Scientist: An aspartate in one of the target's loops meets both chains of our antibody Fv. The target is an excisionase from Vagococcus fluvialis.

Target: MGVRPWLSKEDFMKKYAKSESKYNSRITELREHPDFRKAYISPSNKEVWIIEEIYKNFLIWKASQRFKK

Starting design: VH: EVQLQQSGADLVKPGASVKLSCTASGFTFTRATIHWVKQRPEQGLEWIGRIWIKRGDTKYDPKFQGKATITTDTSSNTAYLQLSSLTSEDTAVYYCASQQERGNKLMEYWGQGTSVTVSS VL: DIQMTQSPASLSASVGETVTITCRASGNIYFNVAWYQQKQGKSPQLLVYSAFNLADGVPSRFSGSGSGTQYSLKINSLQPEDFGSYYCQHDYNFPYTFGGGTKLEIK

Predicted structure:
Amino acid sequence: MGVRPWLSKEDFMKKYAKSESKYNSRITELREHPDFRKAYISPSNKEVWIIEEIYKNFLIWKASQRFKK
Amino acid sequence: EVQLQQSGADLVKPGASVKLSCTASGFTFTRATIHWVKQRPEQGLEWIGRIWIKRGDTKYDPKFQGKATITTDTSSNTAYLQLSSLTSEDTAVYYCASQQERGNKLMEYWGQGTSVTVSS
Amino acid sequence: DIQMTQSPASLSASVGETVTITCRASGNIYFNVAWYQQKQGKSPQLLVYSAFNLADGVPSRFSGSGSGTQYSLKINSLQPEDFGSYYCQHDYNFPYTFGGGTKLEIK
């Protein structure tokens, strides 16, 4: 089987959010964005998956916003 | 009930500009994203661009950069598509479509389309 | 830019048949594909989003499948109201390009 294109919440936190608070903040921010919120997949309250390639594109977008006037 | 009501058909001369409107009801306009789509006679669909209304953030297909300008008037819940320097290639039906505040549907609700004819 | 190559360009089928329309993306789009139906003289309507999910009110005879660069729309037990044009669209990154369309005609 090929490598799945998404991360579990646990694996996402290891890379991108060192605390539950930071995780919640990052996910809230992601889910607000109309172009990148599709990275967040939650078929149930107990199951969350994040498509890492889309999340990386979201981070690139965020970086570009730091230097806008 | 969600509705996107588009302006009526336009007949315009080459070199002119036209501004098409798309008036929304049945959802919170400022929390949505509006997309614009072109369909030439007997042709397929082309994505023009979109505006994330809350941020005033626009994105365009490079093919339409400099041709198309997407704006909004939040007081009237209206999105606009302005097309400049019209040629016969701009003769088409133009659709607006809404992407709602939540969920992963892209262009969920569509307007009825506006026909633009550029006379030679 | 990611290009969507849709096939076939046209298709004739009888009521009751099962048909499949395919889109190939020029790069991985990670399930970011939507399918639309457009009946003659009407606006497009969303059928499928995120590769697999039926939009509200869409009959279960429609289904989406695929991964990576290859995605399909299947219509089981074709009905008279299903003929028209079908388009795929990716929404992985900008621009959100459409496939060339498939005209489905009923024999």
């Amino acid at each position: 089987m090929g490598v799945r294109p998404w991360l579990s919440k646990e694996d996402f936190m290891k890379k991108y959010a060192k605390s539950e608070s930071k995780y919640n903040s990052r996910i809230t921010e992601l889910r607000e964005h109309p172009d990148f919120r599709k990275a967040y997949i939650s078929p149930s309250n107990k199951e969350v998956w994040i498509i890492e390639e889309i999340y990386k594109n979201f981070l690139i977008w965020k970086a570009s916003q730091r230097f806008k006037k | 009930e969600v509705q996107l009501q588009q302006s009526g058909a336009d007949l315009v001369k080459p070199g002119a500009s036209v501004k098409l409107s798309c008036t929304a009801s049945g959802f919170t306009f400022t929390r949505a994203t509006i997309h614009w789509v072109k369909q030439r006679p007997e042709q397929g669909l082309e994505w023009i661009g979109r505006i994330w209304i809350k941020r005033g953030d626009t994105k365009y297909d490079p093919k339409f950069q400099g041709k198309a300008t997407i704006t909004t008037d939040t007081s009237s819940n209206t999105a606009y598509l302005q097309l400049s320097s019209l040629t016969s290639e701009d003769t088409a039906v133009y659709y607006c479509a809404s992407q709602q505040e939540r969920g992963n549907k892209l262009m969920e609700y569509w307007g009825q389309g506006t026909s633009v004819t550029v006379s030679s | 830019d990611i290009q969507m190559t849709q096939s076939p360009a046209s298709l004739s089928a009888s009521v009751g048949e099962t048909v499949t329309i395919t889109c190939r993306a020029s790069g991985n789009i990670y399930f970011n594909v939507a399918w639309y139906q457009q009946k003659q003289g009407k606006s497009p309507q969303l059928l499928v989003y995120s590769a697999f999910n039926l939009a509200d009110g869409v009959p279960s005879r429609f289904s989406g499948s695929g991964s990576g660069t290859q995605y399909s729309l299947k219509i089981n037990s074709l009905q008279p109201e299903d003929f028209g044009s079908y388009y795929c669209q990716h929404d992985y990154n900008f621009p959100y390009t459409f496939g060339g369309g498939t005209k489905l005609e009923i024999k």

Numbering runs sequentially along each chain. What holds the two together?

Colleague: All structures and outcomes here are computed, not measured. That aspartate, D35, forms a salt bridge with VH R50, accepts a hydrogen bond from VL Y96 and lies against VL F94. VH W52 covers the target's H33, P34 and W61, the CDR-H3 backbone binds target R37, and VL D91 pairs with target K38.

Scientist: The first round changes R to H at position 55 of VH and Y to F at position 96 of VL. Is binding preserved, improved or reduced?

Colleague: Reduced, by prediction. VL F96 lacks the hydroxyl that bonds to target D35, and VH H55 gives up the arginine's light contact with target W61 and Q65. The lost hydrogen bond is a plausible cause, but neither substitution is isolated.

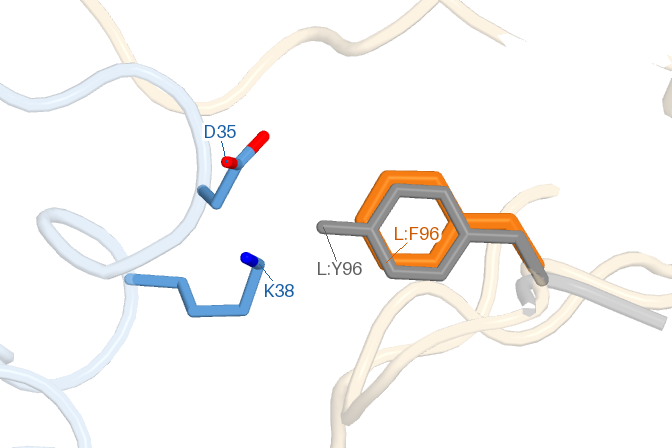
VL Y to F at position 96 beside target D35 and K38, with the old side chain gray, the new one orange and target residues blue. In every panel, a dashed line is a polar contact in that particular model; the text counts only contacts that most of the models share.

Scientist: How would you rate W to Y at position 52, K to W at position 54 and N to Y at position 104, all in VH, for affinity?

Colleague: Negative, the predictions say. VH Y52 covers the same patch as the tryptophan. However, VH W54 forfeits the lysine's salt bridge to target E32, and VH Y104 leaves target K38 to graze R31. New contacts elsewhere apparently fail to compensate.

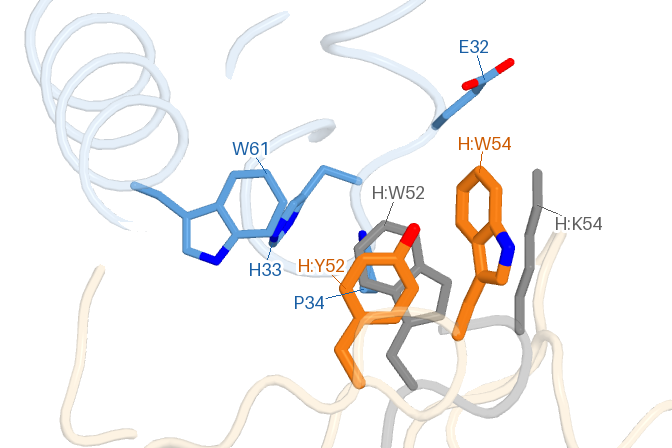
VH W to Y at position 52 and K to W at position 54, with target E32, H33, P34 and W61.

Scientist: Does N to E at position 53 of VL weaken the interaction?

Colleague: No, the modelled interaction is essentially unaffected. Neither side chain in this CDR-L2 position keeps contact with the target, so the added charge has no evident partner.

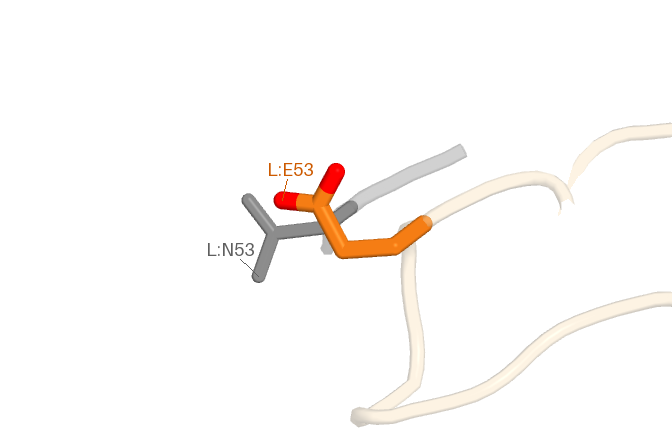
VL N to E at position 53, with no target residue near enough to draw.

Scientist: Is Y to N at position 30 of VL, with F to Y at position 94 of VL, deleterious to binding?

Colleague: No, the pair is predicted to be neutral. The tyrosine at VL 30 rests on target P5 and E53, whereas asparagine only skims V3, W6 and I51. Meanwhile, VL Y94 adds a hydrogen bond to target D35, so loss and gain may cancel. The starting design stays.

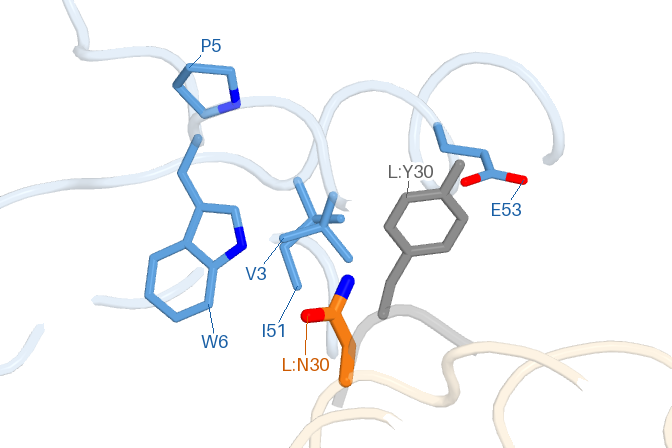
VL Y to N at position 30, with target V3, P5, W6, I51 and E53.

Scientist: What happens to binding with D to M at position 91 of VL?

Colleague: It is expected to be preserved. Methionine loses the salt bridge and packing with target K38 but retains the backbone hydrogen bond. The charge pair seems dispensable here, perhaps because pairing charges also costs them their surrounding water.

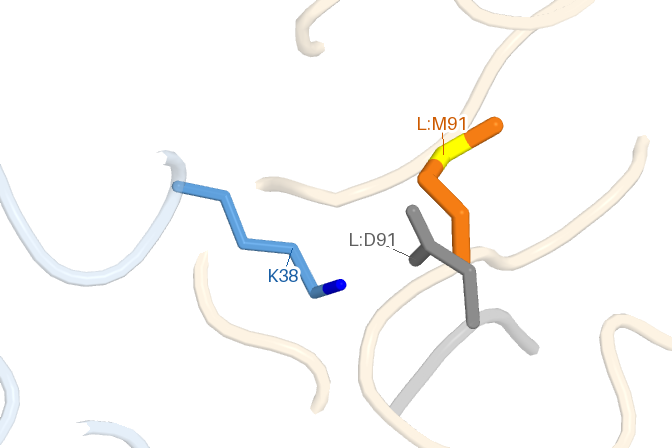
VL D to M at position 91, beside target K38.

Scientist: Rate E to L at position 101 of VH together with Y to L at position 30 of VL.

Colleague: Positive for predicted affinity, and this becomes the best design so far. VH L101 keeps the backbone bond to target R37. VL L30 stays on target P5 and trades E53 for I51, a nonpolar neighbor that suits leucine. Elsewhere, VH R55 settles against target W61, VH N104 bonds to the backbone of target Y40, and VL Y92 bonds to target E53, though the VL D91 salt bridge goes. Neither leucine can take the credit alone.

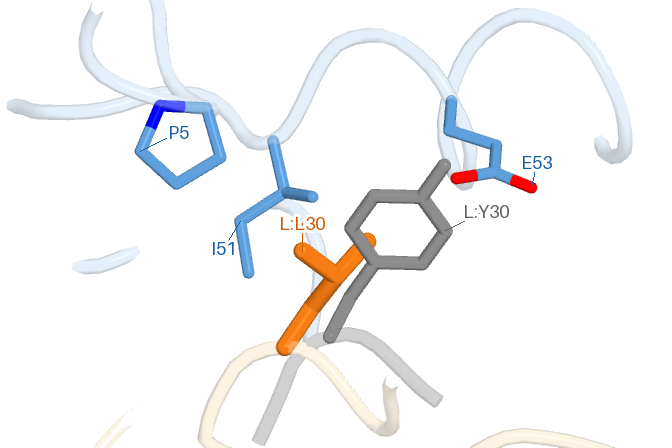
VL Y to L at position 30, with target P5, I51 and E53.

Scientist: On that design, does Y to F at position 92 of VL weaken the interaction?

Colleague: Yes, it weakens the computed interaction. The ring still lies against target I54, but cannot hydrogen-bond to target E53. Those new VH R55 and N104 contacts also disappear, while the VL D91 salt bridge returns. This single substitution suggests that the hydroxyl matters.

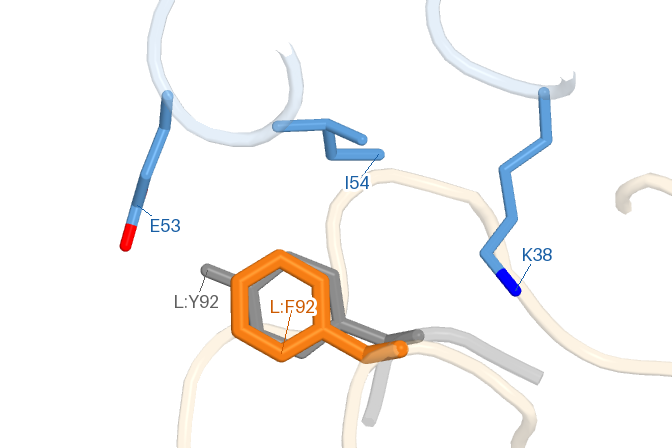
VL Y to F at position 92, with target K38, E53 and I54.

Scientist: Is N to A at position 32 of VL deleterious?

Colleague: No, it is predicted to be advantageous, and it joins the best design so far. Both residues touch target K38. With alanine, VL D91 also nestles against that lysine, while VL Y96 loses a hydrogen bond to it. A small nonpolar group may better suit the lysine's hydrocarbon stem, although the contacts don't establish that.

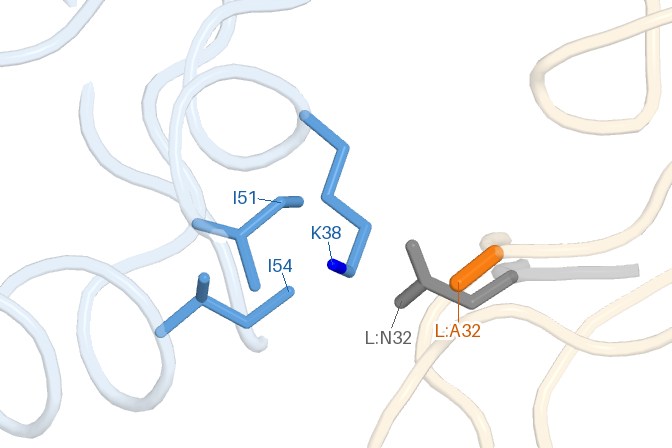
VL N to A at position 32, with target K38, I51 and I54.

Scientist: Take L to I at position 30, Y to F at position 92 and Y to S at position 96, all in VL. Does binding hold, rise or fall?

Colleague: It falls in the model. VL I30 keeps most of leucine's contacts but misses target I54. VL F92 again loses the bond to target E53, and VL S96 no longer reaches target D35. The phenylalanine is already unfavorable alone, so the others' share is unclear.

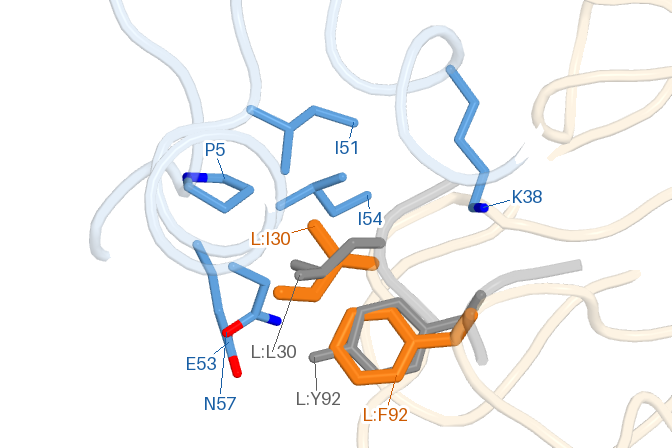
VL L to I at position 30 and Y to F at position 92, with target P5, K38, I51, E53, I54 and N57.

Scientist: How do you rate Y to N at position 92 of VL?

Colleague: Most likely negative, going by the prediction. Asparagine is polar but short, so it loses the bond to target E53 and merely brushes K38 and I54. Taken with the phenylalanine result, this implies that the position needs both the ring's reach and the hydroxyl.

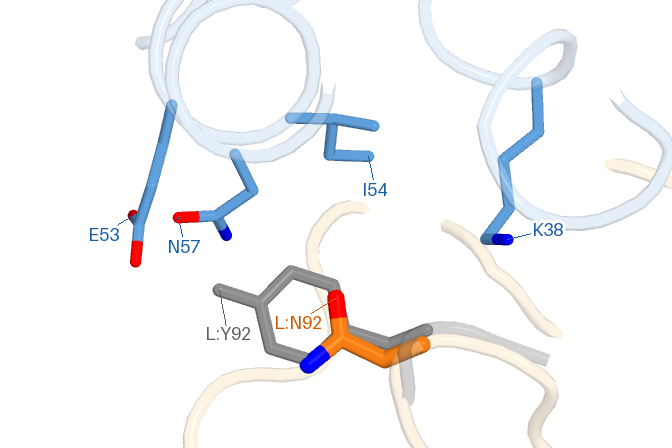
VL Y to N at position 92, with target K38, E53, I54 and N57.

Scientist: This round has G to D at position 103 of VH, L to P at position 30 of VL and N to E at position 53 of VL. Does the interaction weaken?

Colleague: No, it is predicted to tighten, and all three enter the best design so far. VH D103 keeps glycine's backbone bond to target R37, whose positive charge may suit an acid nearby. VL P30 narrows its contact to target I51, and VL E53 just grazes target I41 and S42. CDR-H3 rearranges its contacts: VH Q100 and L101 release their backbone bonds to target R37, VH N104 bonds to it instead, and VH L101 leans on target E32 and P34. That could explain the gain, but I can't assign it to one substitution.

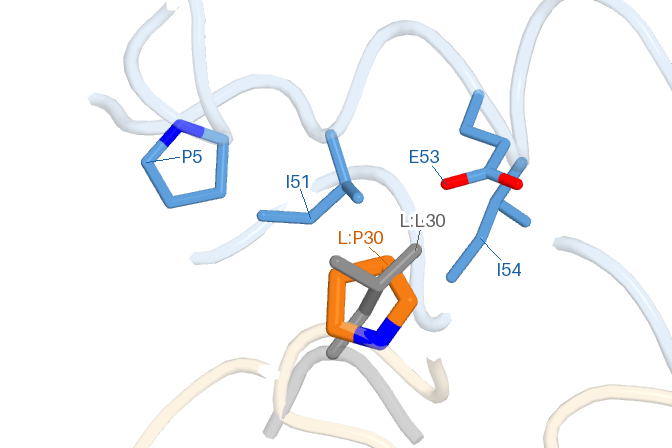
VL L to P at position 30, with target P5, I51, E53 and I54.

Scientist: Is it deleterious to combine Q to E at position 99 of VH with P to L at position 30 and D to T at position 91 of VL?

Colleague: Yes, deleterious as modelled. VH E99 exchanges a hydrogen bond to the backbone of target P34 for a salt bridge with R37, and the recent VH L101 and N104 contacts vanish. VL L30 regains its broader footprint, while VL T91 keeps only the backbone bond to target K38. The new salt bridge does not rescue the combination.

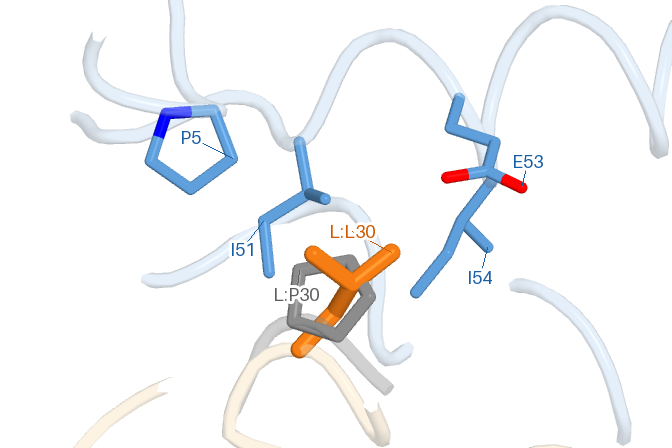
VL P to L at position 30, with target P5, I51, E53 and I54.

Scientist: Is binding preserved, improved or reduced after M to K at position 107 of VH?

Colleague: Preserved, according to the prediction. Neither residue engages the target. Nearby, VH L101 moves from target E32 and P34 to R31 and R37, and VH T33 meets target P34 as VH Q99 lets go. These arrangements appear comparable.

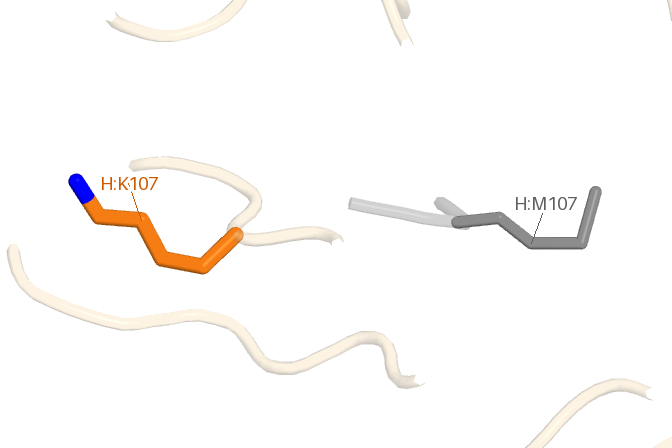
VH M to K at position 107, with the old binder laid onto the new pose and no target residue near enough to draw.

Scientist: And your rating for Q to L at position 100 of VH?

Colleague: Null for computed affinity. The glutamine has no lasting target contact at this stage, and leucine finds none, although VH L101 picks up target R37. Neither this nor the preceding substitution is kept.

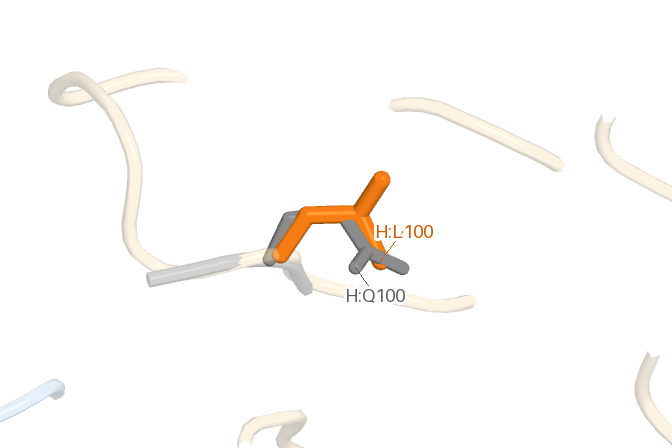
VH Q to L at position 100, with no target residue near enough to draw.

Scientist: Does M to K at position 107 of VH, with P to L at position 30 and D to T at position 91 of VL, weaken the interaction?

Colleague: No, predicted binding is about the same, so nothing carries forward. VH K107 stays off the target, VL L30 spreads over target P5, I51, E53 and I54, and VL T91 loses the salt bridge to target K38. Since the same VL pair is tolerated here, glutamate at VH 99 becomes the likelier cause of the earlier decline.

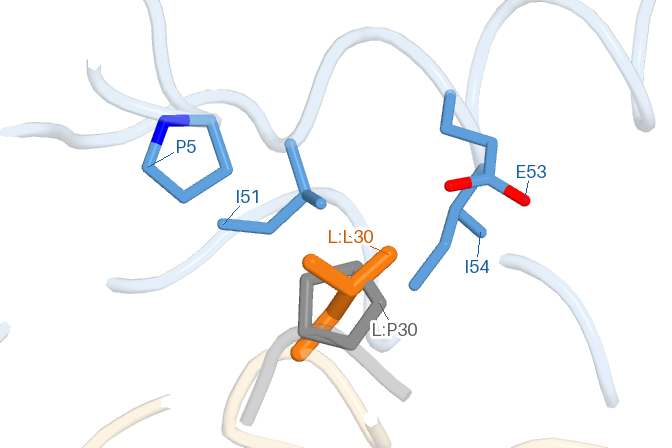
VL P to L at position 30, with target P5, I51, E53 and I54.

Scientist: Are T to Y at position 33, L to D at position 101 and R to L at position 102, all in VH, deleterious?

Colleague: Yes, severely so in the prediction, which no longer places the binder reliably. Beforehand, VH T33 skims target P34, VH L101 lies against target E32 and P34, and VH R102 brushes target R37. Tyrosine might crowd that proline and aspartate might repel that glutamate, but without a trustworthy structure these are guesses.

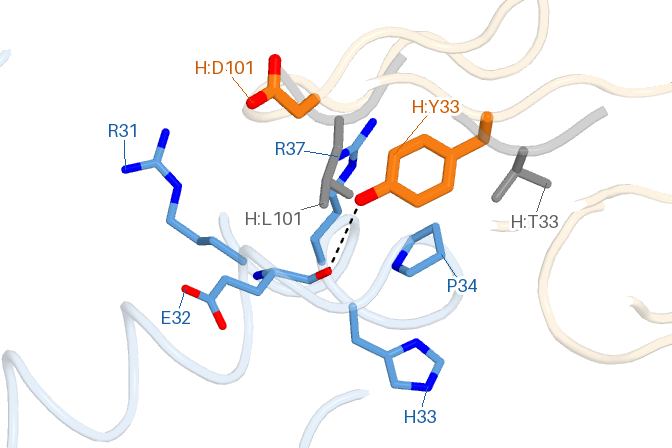
VH L to D at position 101 and T to Y at position 33, with target R31, E32, H33, P34 and R37.

Scientist: Which design is best overall?

Colleague: The one from round eleven, carrying VH L101 and D103 with VL P30, A32 and E53. It is predicted to bind far better than the start, with a confidently modelled interface.

Final design: VH: EVQLQQSGADLVKPGASVKLSCTASGFTFTRATIHWVKQRPEQGLEWIGRIWIKRGDTKYDPKFQGKATITTDTSSNTAYLQLSSLTSEDTAVYYCASQQLRDNKLMEYWGQGTSVTVSS VL: DIQMTQSPASLSASVGETVTITCRASGNIPFAVAWYQQKQGKSPQLLVYSAFELADGVPSRFSGSGSGTQYSLKINSLQPEDFGSYYCQHDYNFPYTFGGGTKLEIK

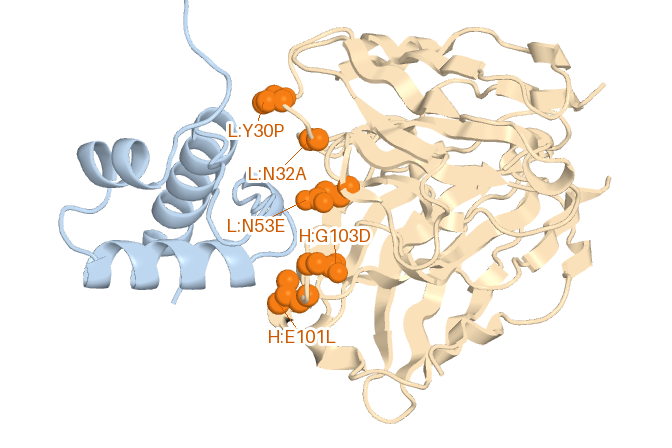
The whole final complex, with the target pale blue, the binder pale orange and side chains that differ from the start as orange spheres.

Scientist: So what does this target want from a binder?

Colleague: The predictions most clearly favor tyrosine at VL 92, which covers target I54 and bonds to E53 and N57, and a small alanine at VL 32 near target K38.

In the best design, aromatic VL F31 and F52 and nonpolar VL P30 cover the patch around target P5, W6, I41, W49 and I51. VH W52 and R55 meet target W61, while VH R50 and VL F94 hold target D35. In CDR-H3, the favored combination has glutamine at 99 and leucine at 101 against target P34, with aspartate at 103 and asparagine at 104 bonding to target R37. VL 91 binds target K38 through its backbone and tolerates other side chains.

The predictions argue against phenylalanine or asparagine at VL 92. Less firmly, because these come with other substitutions, they discourage replacing VL Y96, putting an acid at VH 99, and changing VH 33, 101 and 102 together to tyrosine, aspartate and leucine.